# Mutating a minibinder against a Hymenobacter BLUF domain-containing protein

The target is a BLUF domain-containing protein from Hymenobacter.

Target sequence: MKTYRLIYASTAARPLGPAEFERLLMQARIYNFSEGIGGLLLRAGGQFLEVLEGPEPAVAALYARIAADPRHVAVHTLEAAAVRGPLFRAASLGFAEVEPAALGRLTAYLDPAHRRALLPQGYDEQEIIADLLLEFVELHCPHVLGQPGDGAATYPQRSQYV

Starting binder sequence: SFFFDFLADLDADSPEEKEELIEELFELVRKSLDPENAEKVKKELKELMPGLSGMELVDAAIELIEENR

All structures and effects on binding described here are computed predictions, not laboratory measurements.

## 1. D5H, E17R and M55R

Is the D5H, E17R, M55R variant predicted to be better than the starting design, worse, or tied? Far worse, with no reliable placement on the target.

In the starting design, Met55 on the binder's third helix nestles against the target's Leu25, Met26, Arg29 and Tyr155. Binder Glu17, on the first helix, forms a salt bridge with target Arg23, while the binder's loop residue Asp5 has no lasting contact. Both new arginines would bring positive charge toward a target arginine, and one also replaces a hydrophobic side chain. Either could explain the loss.

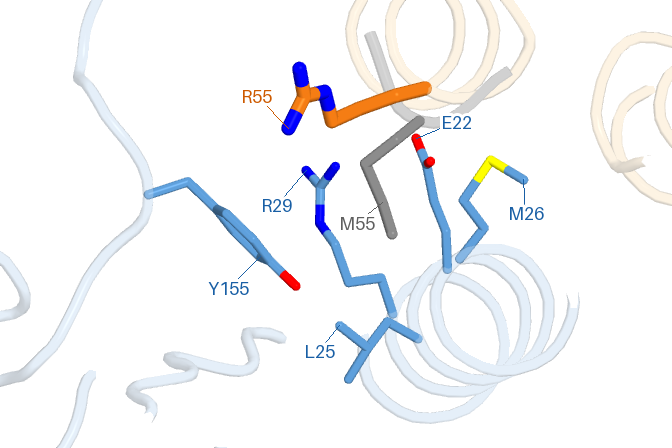
Close-up of M55R near target Leu25, Met26, Arg29 and Tyr155, with the old side chain gray, the new one orange and target residues blue. Dashes in these pictures mark polar contacts in a single prediction; the text follows the consensus of the predictions, so the two can differ.

## 2. L21Y, E24Y and R69F

What affinity change is expected from L21Y, E24Y and R69F? A large decrease, and the bound arrangement becomes uncertain.

On the binder's first helix, Leu21 rests against target Met26 and Glu24 against target Ile30. Arg69, at the binder's end, only grazes target Phe33. Aromatic rings can suit such hydrophobic partners, but two tyrosines a turn apart may be too bulky here. The three effects cannot be separated.

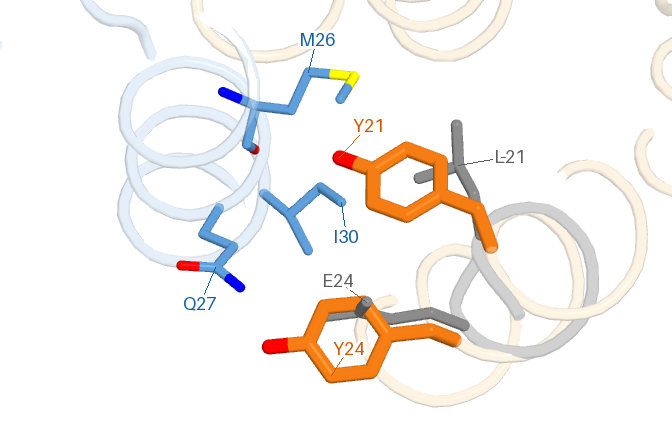
L21Y and E24Y, overlaid on the starting pose, beside target Met26, Gln27 and Ile30.

## 3. M55F, V58F and I65L

Is the M55F, V58F, I65L variant a stronger or weaker predicted binder than the best design so far? Much weaker, without a dependable docking position.

All three sites lie on the binder's third helix. Met55 fits among target Leu25, Met26, Arg29 and Tyr155, Val58 meets target Met26 and Ile30, and Ile65 meets target Phe33. The replacements remain hydrophobic, which suggests that shape is the problem. Rigid rings may not fit where a flexible methionine and a small valine do.

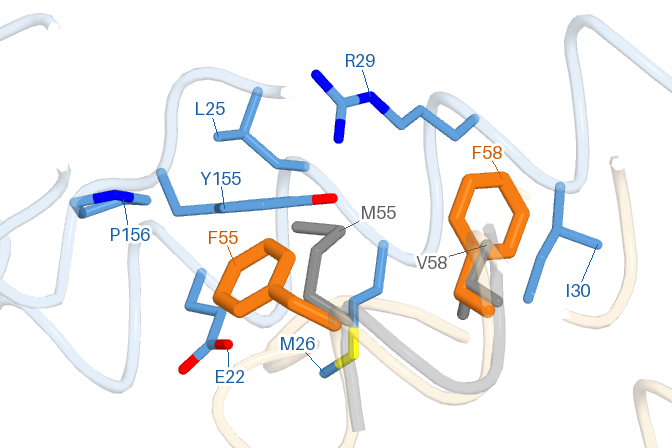
M55F and V58F, overlaid on the starting pose, near target Leu25, Met26, Arg29, Ile30 and Tyr155.

## 4. L28Y and D59G

What do L28Y and D59G do to predicted affinity? They lower it sharply, leaving no trustworthy model of the complex.

Leu28, on the binder's first helix, lies against target Phe33 and Ser34, where tyrosine may not reproduce its fit. Asp59, on the third helix, makes a salt bridge with target Arg29. Glycine cannot make that bridge and also tends to destabilize helices, so either mutation could be responsible.

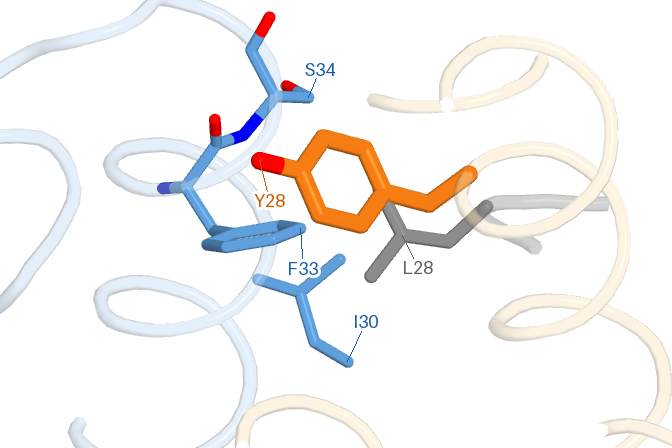
L28Y, overlaid on the starting pose, beside target Ile30, Phe33 and Ser34.

## 5. F4Y, E17I and L28I

Is the F4Y, E17I, L28I variant predicted to retain less affinity than the best design so far? Yes, far less, and its position on the target is unresolved.

Phe4, in the binder's opening loop, only brushes target Pro18. The other two sites are more closely engaged. Isoleucine at binder position 17 cannot form the salt bridge with target Arg23. At position 28 it keeps leucine's size but branches nearer the backbone, which may spoil the fit against target Phe33 and Ser34.

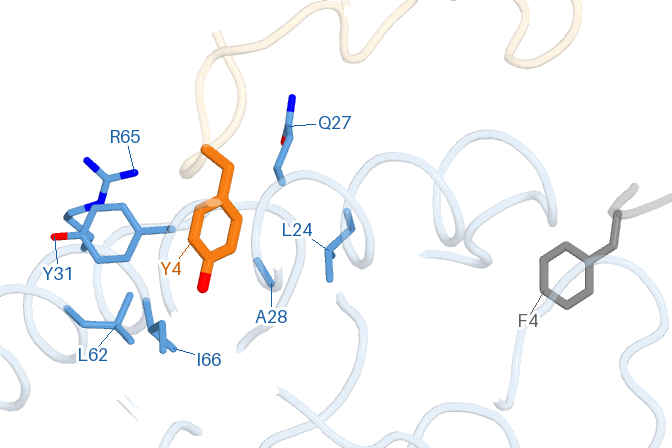
F4Y, overlaid on the starting pose, near target Leu24, Gln27, Tyr31, Arg65 and Ile66.

## 6. S32D and I62F

Does the S32D, I62F variant come out better, worse or tied in the prediction? Far worse, with no clear binding arrangement.

Both binder positions face target Phe33: Ser32 lightly, from the first helix, and Ile62 more fully, from the third. Aspartate would put a negative charge beside a nonpolar ring, while phenylalanine may crowd the space that isoleucine fills. Both are plausible causes.

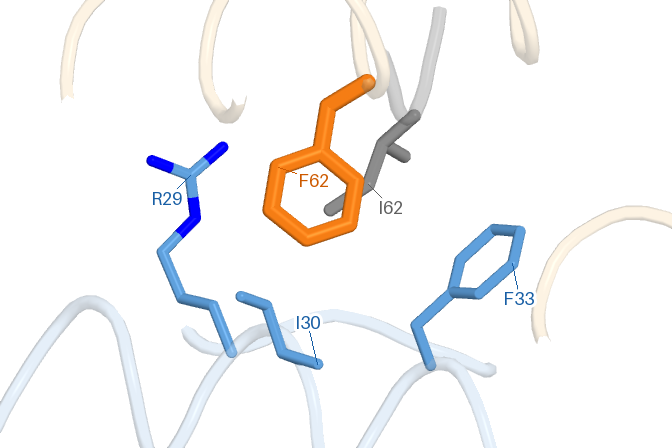
I62F beside target Arg29, Ile30 and Phe33.

## 7. L25K and I65F

How is affinity expected to change with L25K and I65F? It falls steeply, and the binder can no longer be placed with confidence.

Leu25, on the binder's first helix, covers target Ile30, and a lysine there would carry charge into a hydrophobic contact. Binder Ile65 sits against target Phe33. Both leucine and phenylalanine at position 65 have now appeared in poorly predicted variants, though always with other mutations.

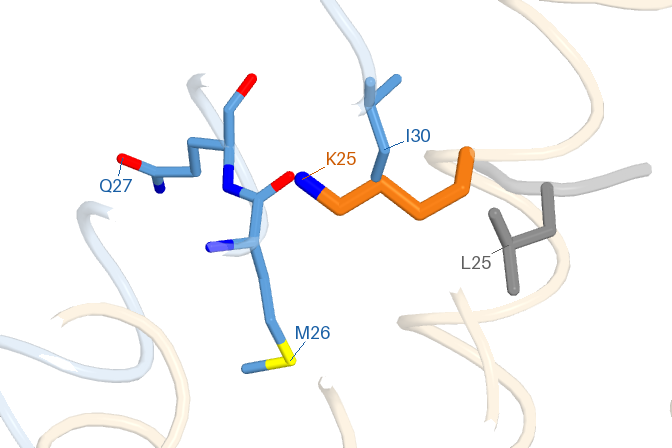
L25K, overlaid on the starting pose, near target Met26, Gln27 and Ile30.

## 8. A12G and L28I

Is the A12G, L28I variant modelled as a stronger or weaker binder than the best design so far? Much weaker, with no convincing bound position.

Binder Ala12 sits in the opening loop, in slight contact with target Ala19 and Glu22. Glycine removes its methyl group and may loosen the loop. L28I again reshapes the side chain facing target Phe33 and Ser34. Its recurrence makes it a suspect, although it has not been tried alone.

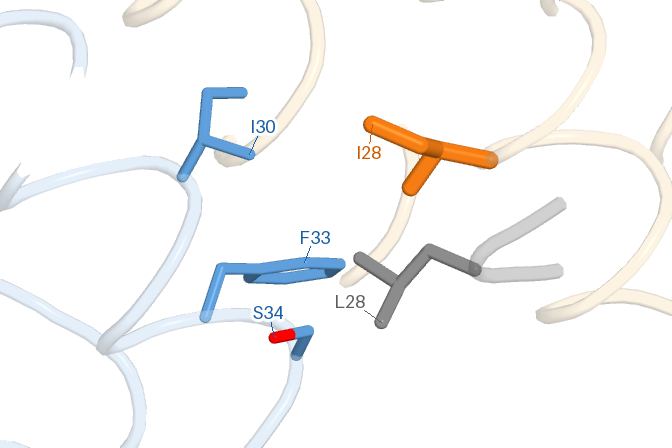
L28I beside target Ile30, Phe33 and Ser34.

## 9. L10G, A12P and M49K

What do L10G, A12P and M49K do to predicted affinity? They raise it, and this variant becomes the best design so far, with all three mutations carried forward.

The binder shifts on the target. In its opening loop, Leu10 has no stable contact, whereas the new Gly10 makes a backbone hydrogen bond to target Arg23. Pro12 settles against target Ala19, which Ala12 only skims. Glycine may let the backbone turn toward the arginine while proline stiffens the loop nearby. Position 49, on the binder's second helix, has no persistent target contact before or after. The loop offers the likeliest explanation, but the gain belongs to the set.

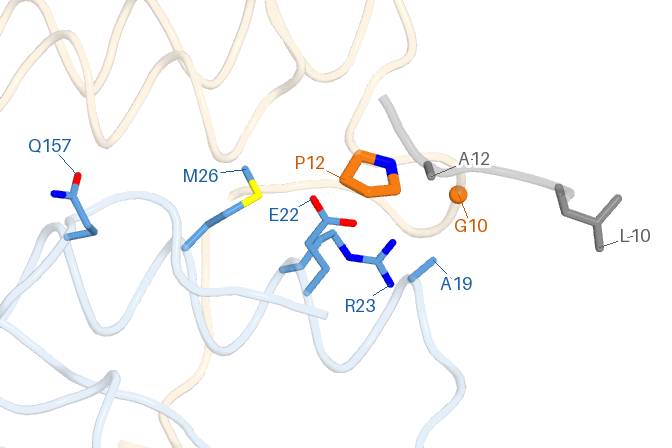
L10G and A12P near target Ala19, Glu22, Arg23 and Met26.

## 10. F2T and V58W

Is the F2T, V58W variant predicted to retain less affinity than the best design so far? Yes, much less, and the modelled complex is unreliable.

Binder Phe2, in the opening loop, has only a glancing contact with target Arg65. Val58 is central, lying against target Met26 and Ile30, and tryptophan is far larger. Together with the variant containing V58F, this suggests that position 58 has little spare room.

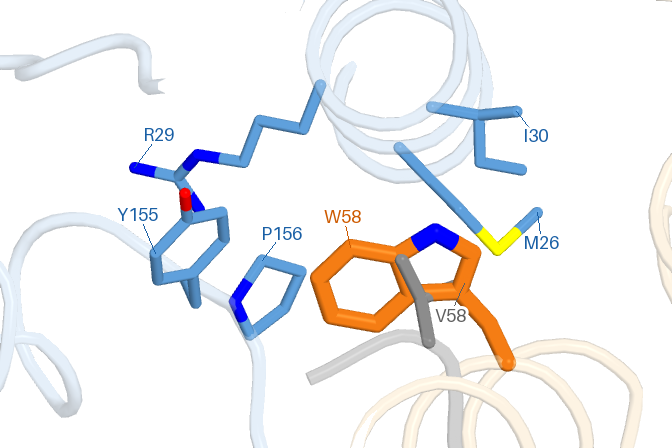
V58W near target Met26, Arg29, Ile30 and Tyr155.

## 11. L7Y, P12W and L21Y

Is the predicted verdict on L7Y, P12W and L21Y better, worse or a tie? Far worse, with no credible placement of the binder.

In the binder's opening loop, Leu7 grazes target Arg23 and Pro12 rests on target Ala19. Leu21, on the first helix, contacts target Met26. All three mutations add aromatic bulk, and P12W also removes proline's restraint on the backbone. Crowding or a rearranged loop could account for the result.

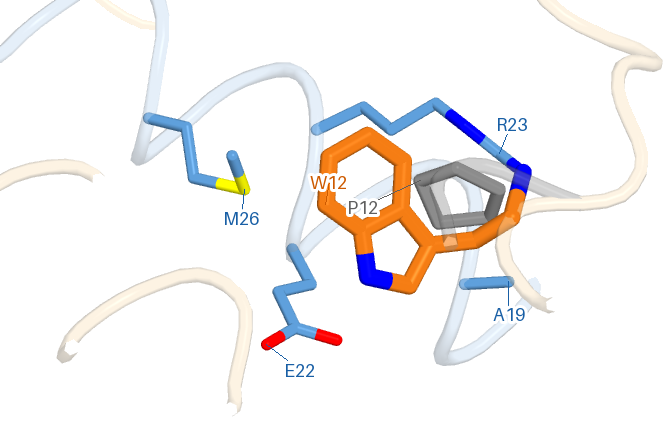
P12W near target Ala19, Glu22, Arg23 and Met26.

## 12. E24V and K31R

What is the expected affinity change for E24V and K31R? A decrease.

In the best design so far, binder Glu24 both leans on target Ile30 and hydrogen bonds to target Gln27. Valine keeps the Ile30 contact but loses the hydrogen bond, and it is also less suited to a helix. Binder position 31, on the same helix, has no lasting target contact as lysine or arginine, so E24V is the more likely cause.

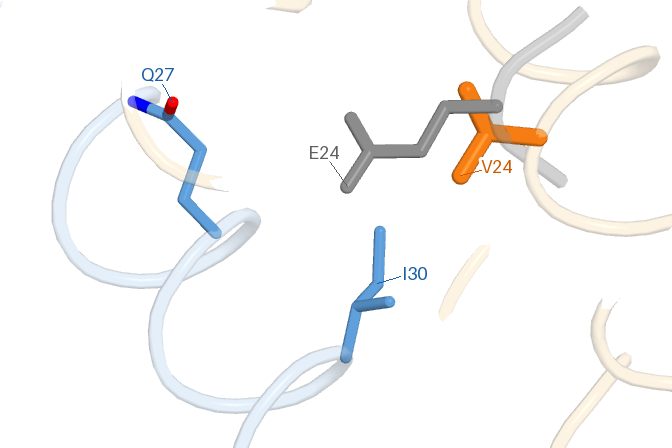
E24V beside target Gln27 and Ile30.

## 13. F2N and E66K

Is the F2N, E66K variant a stronger or weaker predicted binder than the best design so far? Stronger, so it takes over that role and both mutations are kept.

The contacts do not readily explain the gain. Binder Asn2 gives up the faint contact of Phe2 with target Arg65. On the third helix, Lys66 still lies against target Phe33, as its long side chain allows, but loses the salt bridge that Glu66 makes with target Arg89. The binder shifts, and its Leu21 leaves target Met26. The Arg89 bridge therefore appears dispensable in this setting.

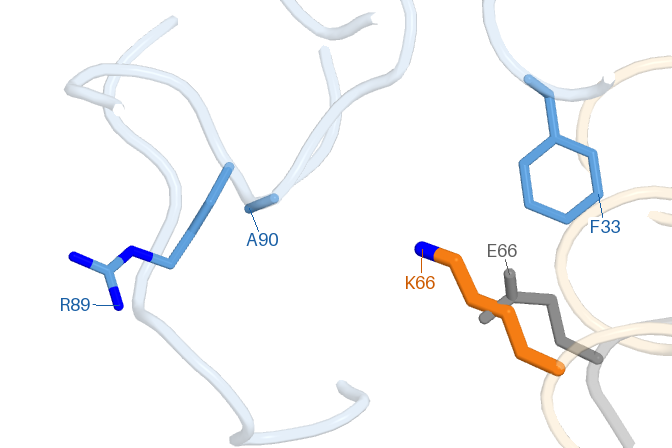
E66K near target Phe33, Arg89 and Ala90.

## 14. D9N and L28V

What do D9N and L28V do to modelled affinity? They lower it greatly.

Binder Leu28 sits firmly against target Phe33 and Ser34, but the shorter valine only skims these residues and Ile30. Binder Glu24 also loses its hydrogen bond to target Gln27. In the opening loop, Asn9 gains a faint contact with target Arg23 that Asp9 lacks, and binder Leu21 returns to target Met26, yet neither compensates. As with the tyrosine and isoleucine variants, the result suggests that leucine's particular shape matters at position 28.

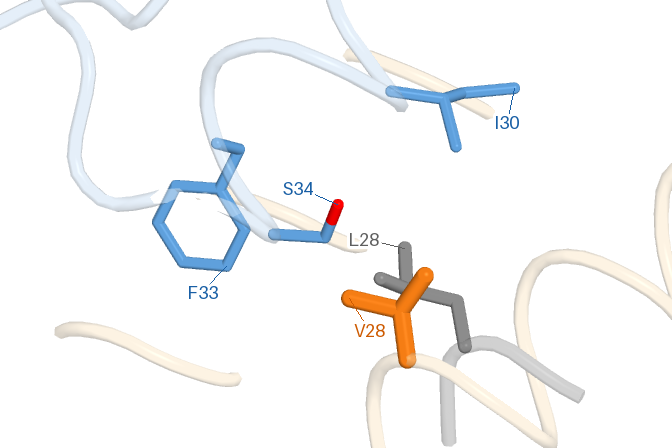
L28V beside target Ile30, Phe33 and Ser34.

## 15. F4Y and F6L

Is the F4Y, F6L variant expected to retain less affinity than the best design so far? Yes, far less.

In the binder's opening loop, Phe4 now rests on target Arg71, whereas Tyr4 hydrogen bonds to target Glu50. Phe6 merely brushes target Arg23, while Leu6 lies against target Leu24 and Arg71. These new contacts come with a shift of the binder. Its Leu21 regains target Met26, but its Glu24 leaves target Ile30 and its Lys66 approaches the like-charged target Arg89. The loop's gains may come at the expense of the helices.

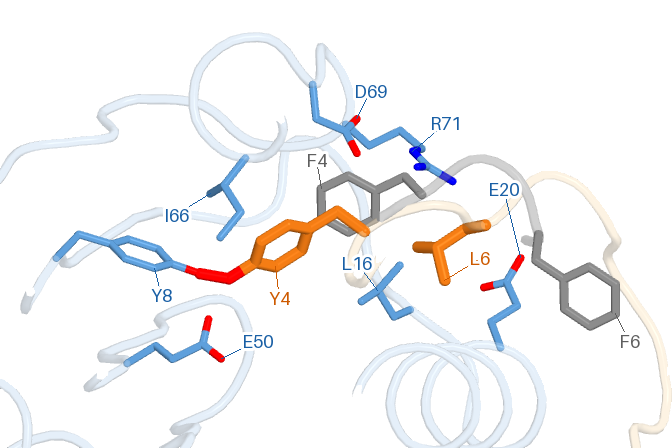
F4Y and F6L near target Glu20, Glu50, Ile66 and Arg71.

## 16. D5K and F6L

Is the D5K, F6L variant predicted to be better than the best design so far, worse, or tied? Worse.

Binder position 5 has no stable target contact with either side chain. Leu6 loses the light touch of Phe6 on target Arg23, and binder Leu21 regains target Met26. These small differences explain little. Added positive charge may be unfavorable near this arginine-rich surface, or Phe6 may help shape the loop, since both variants with F6L fare worse.

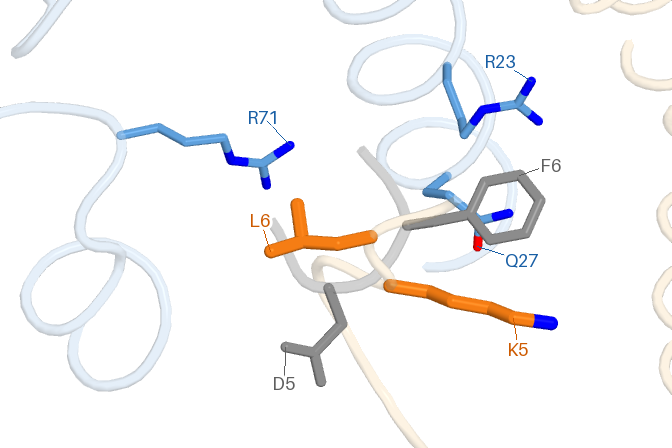
D5K and F6L near target Arg23, Gln27 and Arg71.

## The best design and what the target wants

The best design is variant 13, carrying F2N, L10G, A12P, M49K and E66K. It is predicted to bind far better than the starting design, and its interface is modelled with confidence.

Final binder sequence: SNFFDFLADGDPDSPEEKEELIEELFELVRKSLDPENAEKVKKELKELKPGLSGMELVDAAIELIKENR

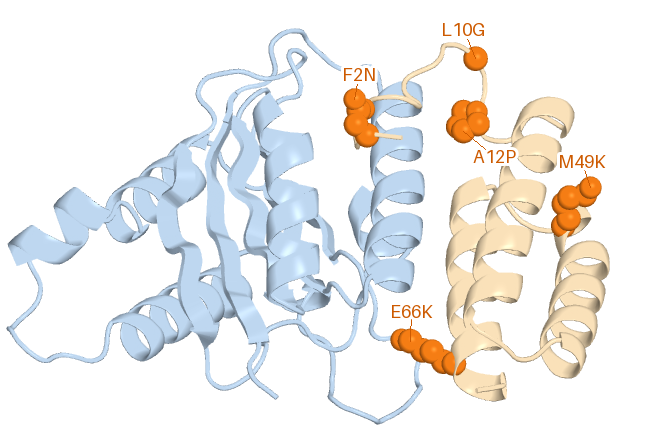
The whole final complex, with the target pale blue, the binder pale orange and side chains that differ from the start shown as orange spheres.

The predictions favor medium-sized aliphatic side chains along the target helix bearing Met26, Ile30 and Phe33. Binder Leu25 and Val58 cover Ile30, Met55 and Val58 cover Met26, and Leu28, Ile62 and Ile65 surround Phe33, joined by Lys66 and Arg69. Around this core they favor acidic binder residues: Glu17 for target Arg23, Glu24 for target Gln27 and Asp59 for target Arg29, with Asp59 and Glu63 also resting on target Tyr155. In the binder's loop, the favored design pairs Gly10 with Pro12 near target Ala19 and Arg23, and keeps phenylalanine at positions 4 and 6.

The predictions disfavor aromatic bulk or added charge in the core, replacing binder Leu28, and removing the acidic side chains at 17, 24 and 59. Because every variant combines mutations, these preferences are inferences from the overall pattern.